# Shaping a minibinder against Clostridium PilM

The surface that this minibinder covers on PilM, a type IV pilus assembly protein from Clostridium, is a largely hydrophobic patch of strands and a neighbouring helix, bordered by polar and charged residues. The 65-residue binder lays its third helix across the patch, while its first helix and C-terminal loop reach the margins.

Target sequence: MDFSKVKDLMNVDISDLKNKIRNKPIEKKPVKKKELNRKVVSFDFGSDTTKVVVGKYYKDQLEIERLITAKTPVDAVGDGNILNQDVMTVFLEQLLNNNKINIKDAICTNNSTSVINREVVIPAVQEDELSTVVKYEIQQYLPINMDDYVIQQSILDRFQVESKLKFKTLVITYPEKLAMKYYKLLTNSNLKPLALDISYNSLNKLVNYSNKVNDEAYSTEETLAFIDMGASTLSVSIYKDGKFEFTRLIKSGGANIDGALSRAMGISLEVAEDIKKNKGDLSVSSDNEDSSNRIIRDVVDEWIMELERIIQFYRNKKVGNSIDKIFLYGGSSNLKGIERYIFNKFSIPTSKVRTMGNVNLNLKIATETIEQYLNVIGSIIRL

Starting binder sequence: SAKEAFQELAQRASRLSRREVRRRARRIYREYRARGYEVEDLQFILWAAFSLQGFYFYFDFDDDD

Here is the predicted structure of the unmutated complex.
């Protein structure tokens, strides 16, 4: 469909479109289908560590059998981008062999600032026109070549403005070359790619499925922020009444701390990471902290500045918006004192995720906790 | 194009049975194979179209189908 046809659709009186849509047969609920009744393996190929889950989602039961962490090869992944395809292929083959993973049905979830999501409002259109109208609207916001992206959309809400029916639509643009790199990574290792997911969508599925965090059910009208504190990025996802509101990425993470320490102290990234994990403590008074802790705090303070901008953006979207609780997960949530530090900056109760509701763990997984695996666990959930 | 055809099917998939989705996907696959698309390209296009919709499928693109 060319752009002149799209413009014509955009100028049509919504009352006429609404009548055409209302006169269509009501979309029947999908017939409940037998879900895949076998184990899958899911991967989160992070810049520092790769997280792996072996589990099953069947008849609304989420069972986790294995949680595996492996060190990602240095410089092989950055900001969710595969920087060295050959190294990652060898790594994945070794990971599968060393852990005796014979399951072939595979899922990936990742997070990247190259993935763009936007909420757009469009006039109500027939389903076969939805993709074209969405592409037209996205071009008003983003000067991108649509052929370079996988573009998907979902309708979040249907509402009326002055008798005109509108759709509120979440639009996701995923770089096609990046999707191909993940696809090839799986197929080159003789895995069967089932899905590529985005880490915030994996989290959305888990939050909706669980209905509880840290043994507390979501309160009515409560707004929760979940912060994935990863190596390359921080991902902020906001939920009101357990329903997804929006997400934003901060292009900084634990690797930025490691880099700052490495440069300032003349040490390797491996030594810097060890110092961060073993000597970093945000509860120490800035008057009495050593130079390494000051470097760590300086990077965290940059995260705080970006978090403040995201919080203000959310408050500005609608009168009365606020954030009632912050939940931290991901590797950098293990920085000593981070929960209190964020609380002191924002006056918002802040805690690390300890449990999520309805996640059935195998008893023999006792040495790993789930807070580093939320995205890869959520990626297994299929709607 | 193949990309557009699979994206349109993926958009409708929540309202179709898994059997019907597979049947339509096979029809699209055969059509574009006949137009000269390579197997791996069609498999990737299909996978990308369905991934972010919350469905996961795997398709056996057997020549006998």
């Amino acid at each position: 469909m060319d752009f002149s046809k799209v413009k014509d659709l955009m100028n049509v009186d919504i009352s006429d479109l609404k009548n055409k849509i209302r006169n269509k047969p009501i979309e029947k609920k999908p017939v409940k289908k037998k879900e895949l009744n076998r184990k899958v393996v899911s991967f989160d190929f992070g810049s520092d560590t790769t997280k792996v889950v072996v589990g099953k989602y069947y008849k609304d039961q989420l069972e986790i059998e294995r949680l595996i962490t492996a060190k990602t090869p240095v410089d092989a992944v950055g900001d969710g981008n595969i920087l060295n395809q050959d190294v990652m292929t060898v790594f994945l083959e070794q990971l599968l062999n060393n852990n005796k993973i014979n399951i072939k049905d595979a899922i990936c979830t990742n997070n990247s600032t190259s993935v763009i999501n936007r909420e757009v409002v469009i006039p109500a259109v027939q389903e076969d026109e939805l993709s074209t109208v969405v592409k037209y609207e996205i071009q008003q916001y983003l000067p991108i070549n649509m052929d370079d992206y996988v573009i998907q959309q979902s309708i979040l809400d249907r509402f009326q403005v002055e008798s005109k029916l509108k759709f509120k639509t979440l639009v996701i643009t995923y770089p096609e070359k990046l999707a191909m790199k993940y696809y090839k990574l799986l197929t080159n290792s003789n895995l069967k790619p089932l899905a590529l997911d985005i880490s915030y969508n994996s989290l959305n599925k888990l939050v909706n499925y669980s209905n509880k965090v840290n043994d507390e059910a979501y309160s009515t009208e409560e707004t929760l922020a979940f912060i994935d504190m990863g190596a390359s990025t921080l991902s902020v996802s906001i939920y009101k009444d357990g329903k997804f509101e929006f997400t934003r990425l901060i292009k900084s993470g634990g690797a930025n701390i490691d880099g700052a320490l490495s440069r300032a102290m003349g040490i390797s990234l491996e030594v810097a990471e060890d110092i961060k994990k073993n000597k970093g403590d945000l509860s120490v008074s800035s008057d009495n902290e050593d130079s390494s802790n000051r470097i760590i705090r300086d990077v965290v303070d940059e995260w705080i500045m970006e978090l403040e901008r995201i919080i203000q953006f959310y408050r500005n979207k609608k009168v009365g918006n606020s954030i009632d609780k912050i939940f931290l997960y991901g590797g950098s949530s293990n920085l000593k004192g981070i929960e209190r530090y964020i609380f002191n900056k924002f006056s918002i109760p802040t805690s690390k995720v300890r449990t999520m509701g309805n996640v059935n763990l195998n008893l023999k997984i006792a040495t790993e906790t789930i807070e580093q695996y939320l995205n890869v666990i959520g990626s297994i959930i299929r709607l | 194009s193949a990309k557009e055809a699979f994206q349109e099917l993926a958009q409708r998939a929540s309202r179709l049975s898994r059997r019907e989705v597979r049947r339509r996907a096979r029809r699209i696959y055969r059509e574009y194979r006949a137009r000269g698309y390579e197997v791996e390209d069609l498999q990737f296009i299909l996978w990308a179209a369905f991934s972010l919709q919350g469905f996961y499928f795997y398709f056996d693109f057997d020549d006998d189908d």

All structures and changes in binding described here are computed rather than measured, and reflect how a predictive model rates each variant's interface.

## The central patch and adjoining loop

A48L, in the third helix, is predicted to be beneficial and becomes the current lead. Alanine rests against target V150 and makes a backbone hydrogen bond to target Q152. Leucine loses that bond but spans target V150 and A179, suggesting that a larger nonpolar side chain better fills the space between strand and helix.

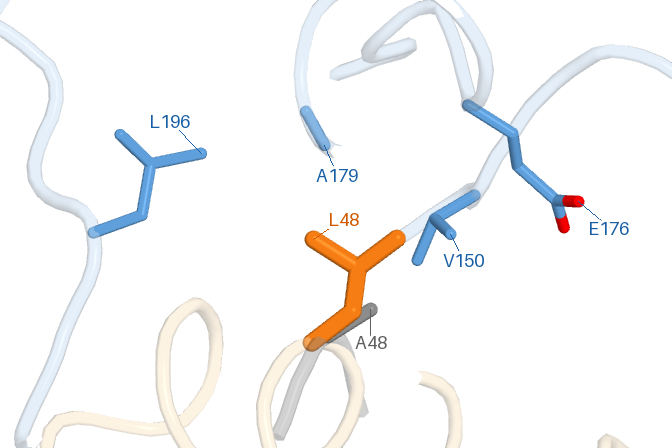
A48L beside target V150, E176, A179 and L196, with the old side chain in gray, the new one in orange and target residues in blue. These views use one predicted model apiece and draw its polar contacts as dashes; only those that persist from model to model count as bonds in the text.

Y56I/F57I, in the C-terminal loop, is predicted to be neutral, so the lead stands. Binder Y56 lies against target I107, A195 and R382 and hydrogen-bonds to target K205 and the S379 backbone. Isoleucine gives up the bonds but meets target I107, L194 and R382, so nonpolar bulk may suffice here. Position 57 loses only a marginal contact.

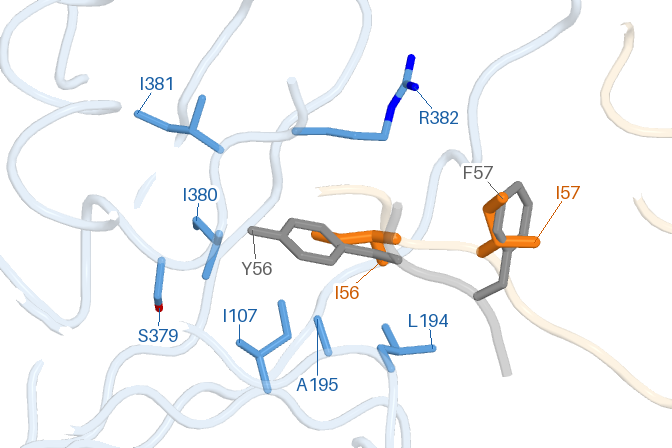
Y56I/F57I near target I107, L194, A195 and R382.

## The first helix and the margins of the patch

R15K, in the first helix, ranks about level with the lead and is not kept. The arginine's salt bridge to target E127 dwindles to a faint contact with lysine. Arginine also sits near the like-charged target K28, so relief of repulsion may offset the loss.

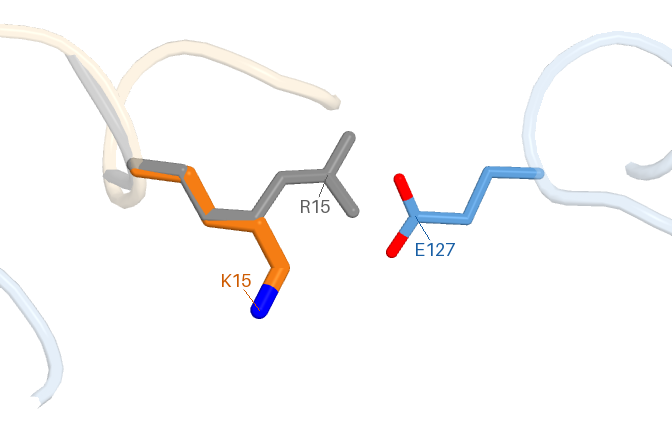
R15K and target E127, with the old binder superimposed on the new pose.

The S14G/L16K/Q53A design is predicted to bind more tightly and takes the lead. Neither G14 nor K16 makes a stable target contact, and A53, in the third helix, gives up glutamine's hydrogen bond to target Q152. However, the binder resettles, bringing first-helix residues K3, Q7 and Q11 against target V150, I151 and Q153, respectively. This closer engagement may explain the gain, which cannot be assigned to any single change.

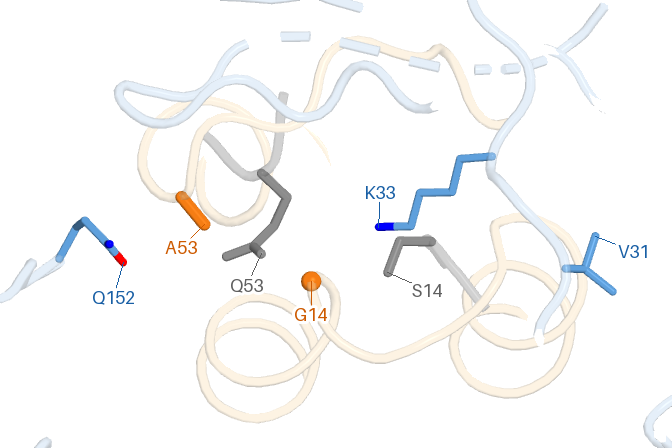
Q53A and S14G with target V31, K33 and Q152.

S17K/R19N/F57E is predicted to be strongly deleterious and is discarded. Binder positions 17 and 19 have little or no target contact before or after. F57 grazes target P193 and L194, whereas E57 grazes target L383 in a different binding arrangement. A charge may be unwelcome beside this nonpolar surface, but such sparse contacts do not explain so large a loss.

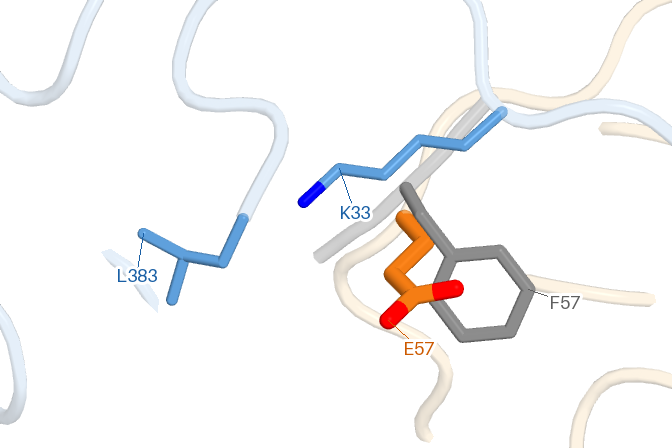
F57E near target K33 and L383, with the old binder superimposed on the new pose.

E8S/E20P/Y56S ranks worse, leaving the lead unchanged. Binder positions 8 and 20 hardly engage PilM. At position 56, serine retains only the contact with target R382, losing tyrosine's hydrogen bonds and its fit against target I107 and A195. The binder also moves and loses salt bridges to target E127 and K184. Since isoleucine is tolerated here, lost bulk is a plausible cause, although proline could also disturb the second helix.

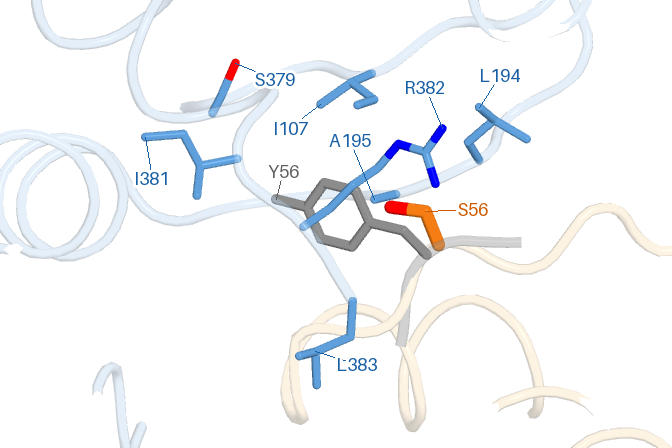
Y56S among target I107, A195, S379 and R382.

With Q11N/Q43K/F57Y, predicted binding improves, and all three changes are carried forward. The shorter amide at position 11 hydrogen-bonds to target Q152 instead of Q153, while positions 43 and 57 remain peripheral. As the binder adjusts, its E40 trades a salt bridge with target K184 for a hydrogen bond to target Y183. These polar pairings may fit better, but the individual contributions are unresolved.

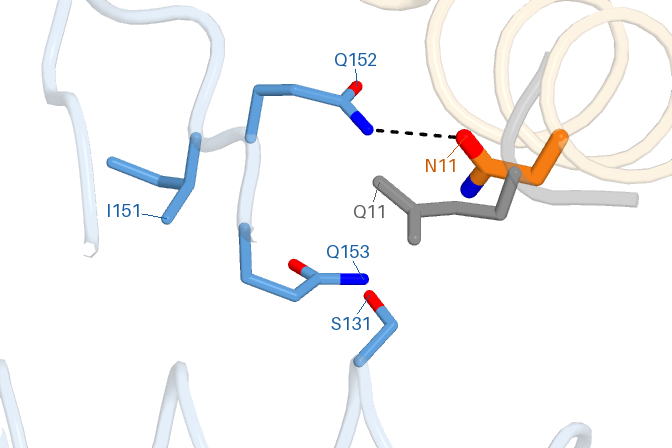
Q11N beside target S131, I151, Q152 and Q153.

K3L/K43L/L52F is predicted to bind far more weakly and is set aside. Binder K3 forms a salt bridge with target E176 and hydrogen-bonds to the backbone of target M146, D147 and Y149, none of which a leucine side chain can do. Position 43 still only brushes target Y183. F52 adds contacts with target L196 and I198, yet the binder is displaced and its N11 loses the bond to target Q152. Either the missing amine or the bulkier ring could be responsible.

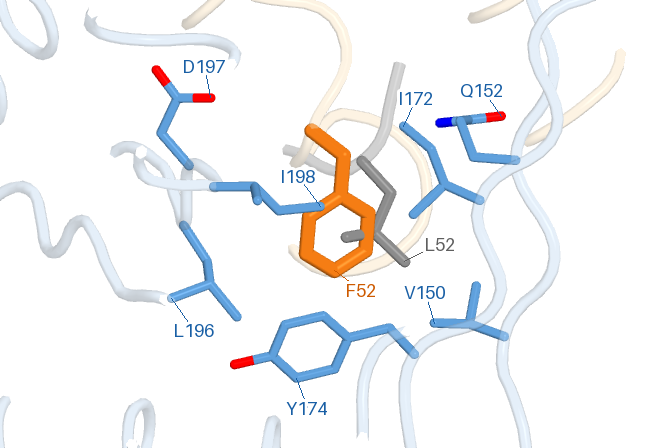
L52F among target V150, Q152, Y174, L196 and I198, with the old binder superimposed on the new pose.

## The lysine-rich loop of PilM

R18I/Y57V has a neutral predicted effect and is not retained. Binder R18, in the second helix, leans on target K34 but lies near the positive target R382. Isoleucine removes both the contact and the likely repulsion, which may cancel out. Valine at position 57 stays at the fringe near target L194, suggesting that a ring is dispensable there.

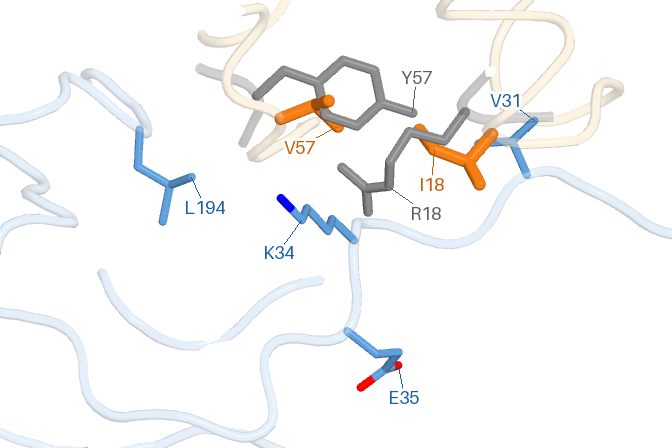
R18I/Y57V with target V31, K34, E35 and L194.

K16F/R18D ranks better and becomes the current lead. Where arginine rested against target K34, aspartate hydrogen-bonds to that residue's backbone and forms a salt bridge with target K33. Position 16, previously marginal, now bonds through its backbone to target K33, as does binder A13, while binder G14 pairs with the backbone of target V31. Binder R15 also gains a salt bridge to target E27. Charge complementarity with this basic loop is a reasonable explanation, though F16 may contribute.

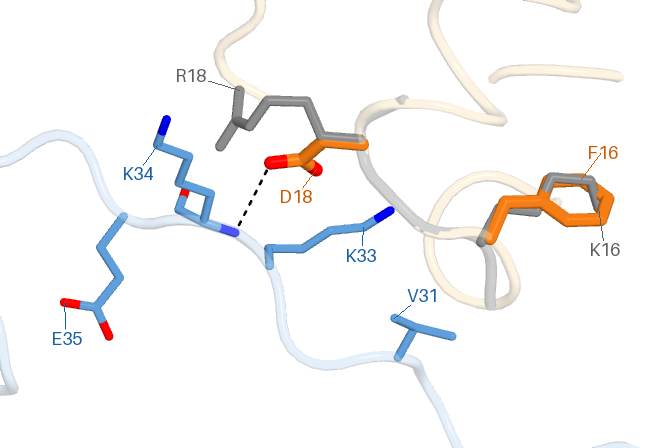
R18D and K16F beside target V31, K33, K34 and E35.

## The strand surface and its charged border

L48R/F55Y/Y58F is predicted to be deleterious and is dropped. R48 gains a salt bridge to target E176 and a bond to the target Y149 backbone, but loses leucine's contact with target A179. Binder K3 meanwhile loses its bonds to the target backbone, including Y149, suggesting that the two positive side chains compete. In the binder's loop, position 55 moves from target K33 to L383, and position 58 leaves target K192 and P193 for a surface around target R38 and L194.

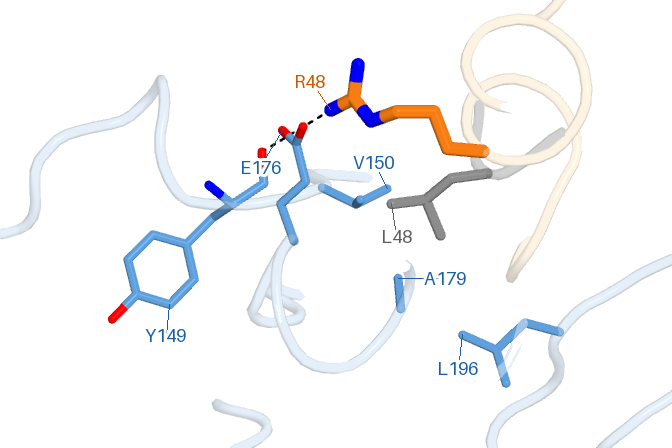
L48R among target Y149, V150, E176 and A179.

For R15K/F55Y the prediction is neutral, and the lead is unchanged. Lysine keeps the salt bridge to target E127 but not that to E27, while tyrosine lies against target K33 much as phenylalanine does. This tolerance makes F55Y a less likely cause of the preceding loss.

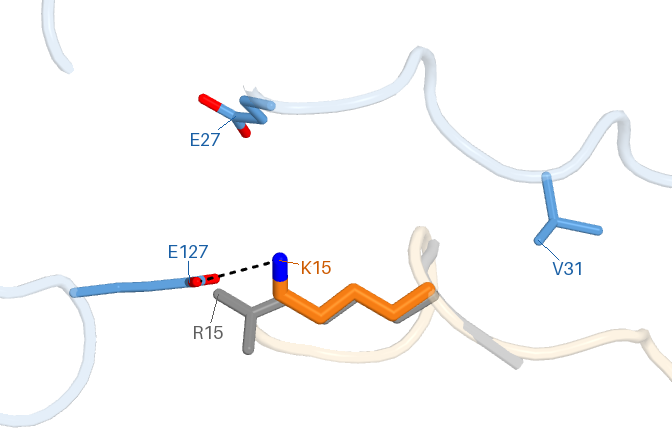
R15K with target E27, V31 and E127.

L52I ranks far worse and is not adopted. Leucine fits against target V150, Q152 and Y174, whereas isoleucine meets target Y174 and L196. The binder repositions, and its K3 and Q7 lose hydrogen bonds to the target backbone. Because the two side chains are isomers, shape is the likely cause: branching nearer the backbone may seat the third helix differently and pull the first out of alignment.

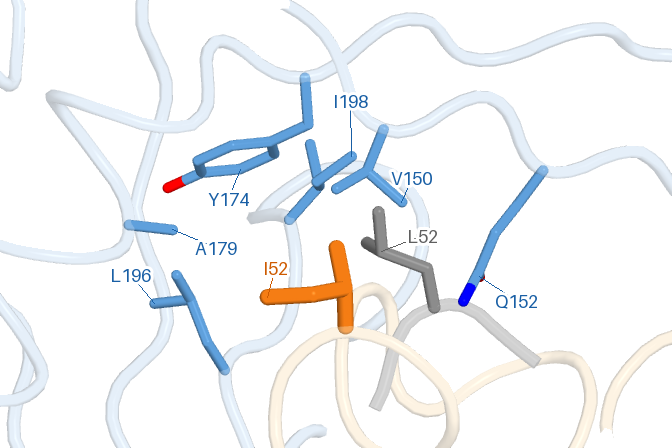
L52I among target V150, Q152, Y174 and L196.

Much weaker binding is predicted for D18R/A53E, which is rejected. Arginine still meets target K34 but forfeits the salt bridge to target K33. Glutamate replaces a small residue near target Q152 and makes a backbone hydrogen bond to target K33, while binder K3, Q7 and N11 each lose a hydrogen bond. Both the charge reversal and the added bulk at position 53 may matter.

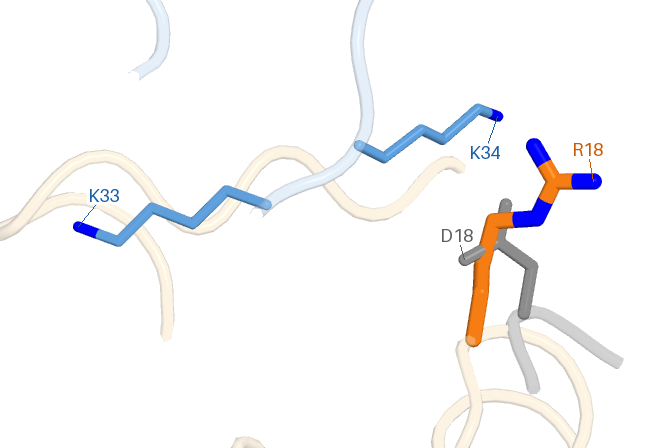
D18R beside target K33 and K34.

## The interface as a whole

The best design overall is the lead established by K16F/R18D. It carries Q11N/S14G/L16F/R18D/Q43K/A48L/Q53A/F57Y relative to the start, ranks far better than that design, and has a confidently predicted interface.

Final binder sequence: SAKEAFQELANRAGRFSDREVRRRARRIYREYRARGYEVEDLKFILWLAFSLAGFYYYFDFDDDD

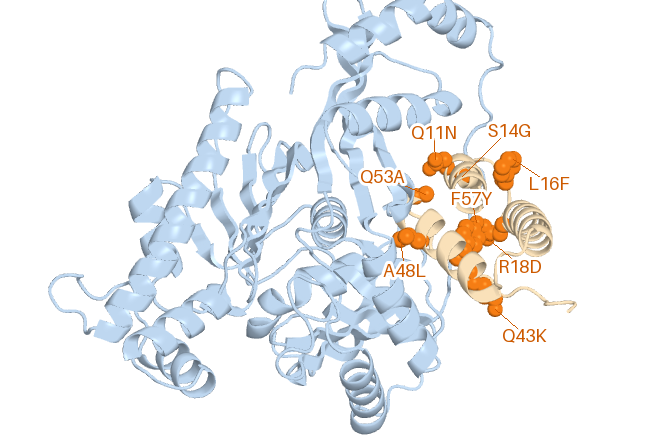
The final complex, with PilM in pale blue, the binder in pale orange and side chains that differ from the start as orange spheres.

The predictions favor a hydrophobic third helix, with leucine at binder positions 48 and 52 covering target V150, Y174 and A179. Binder F44 and W47 lie against target A179 and Y183, and S51 bonds to the target L196 backbone, although these three positions are never varied. Around this core, the better-ranked designs combine a lysine at position 3, hydrogen-bonding amides at 7 and 11, an acidic residue at 18, a small residue at 53 and a bulky one at 56. These preferences rest on contacts and combined changes, so they are less certain than those for the two leucines.

Position 15 accepts arginine or lysine, and position 57 tolerates several uncharged side chains. The predictions argue most clearly against isoleucine at 52, and more tentatively against phenylalanine there, leucine at 3, arginine at 48, serine at 56 and glutamate at 53 or 57. Above all, they favor a core that fills the hydrophobic patch while leaving the first helix's hydrogen bonds to PilM intact.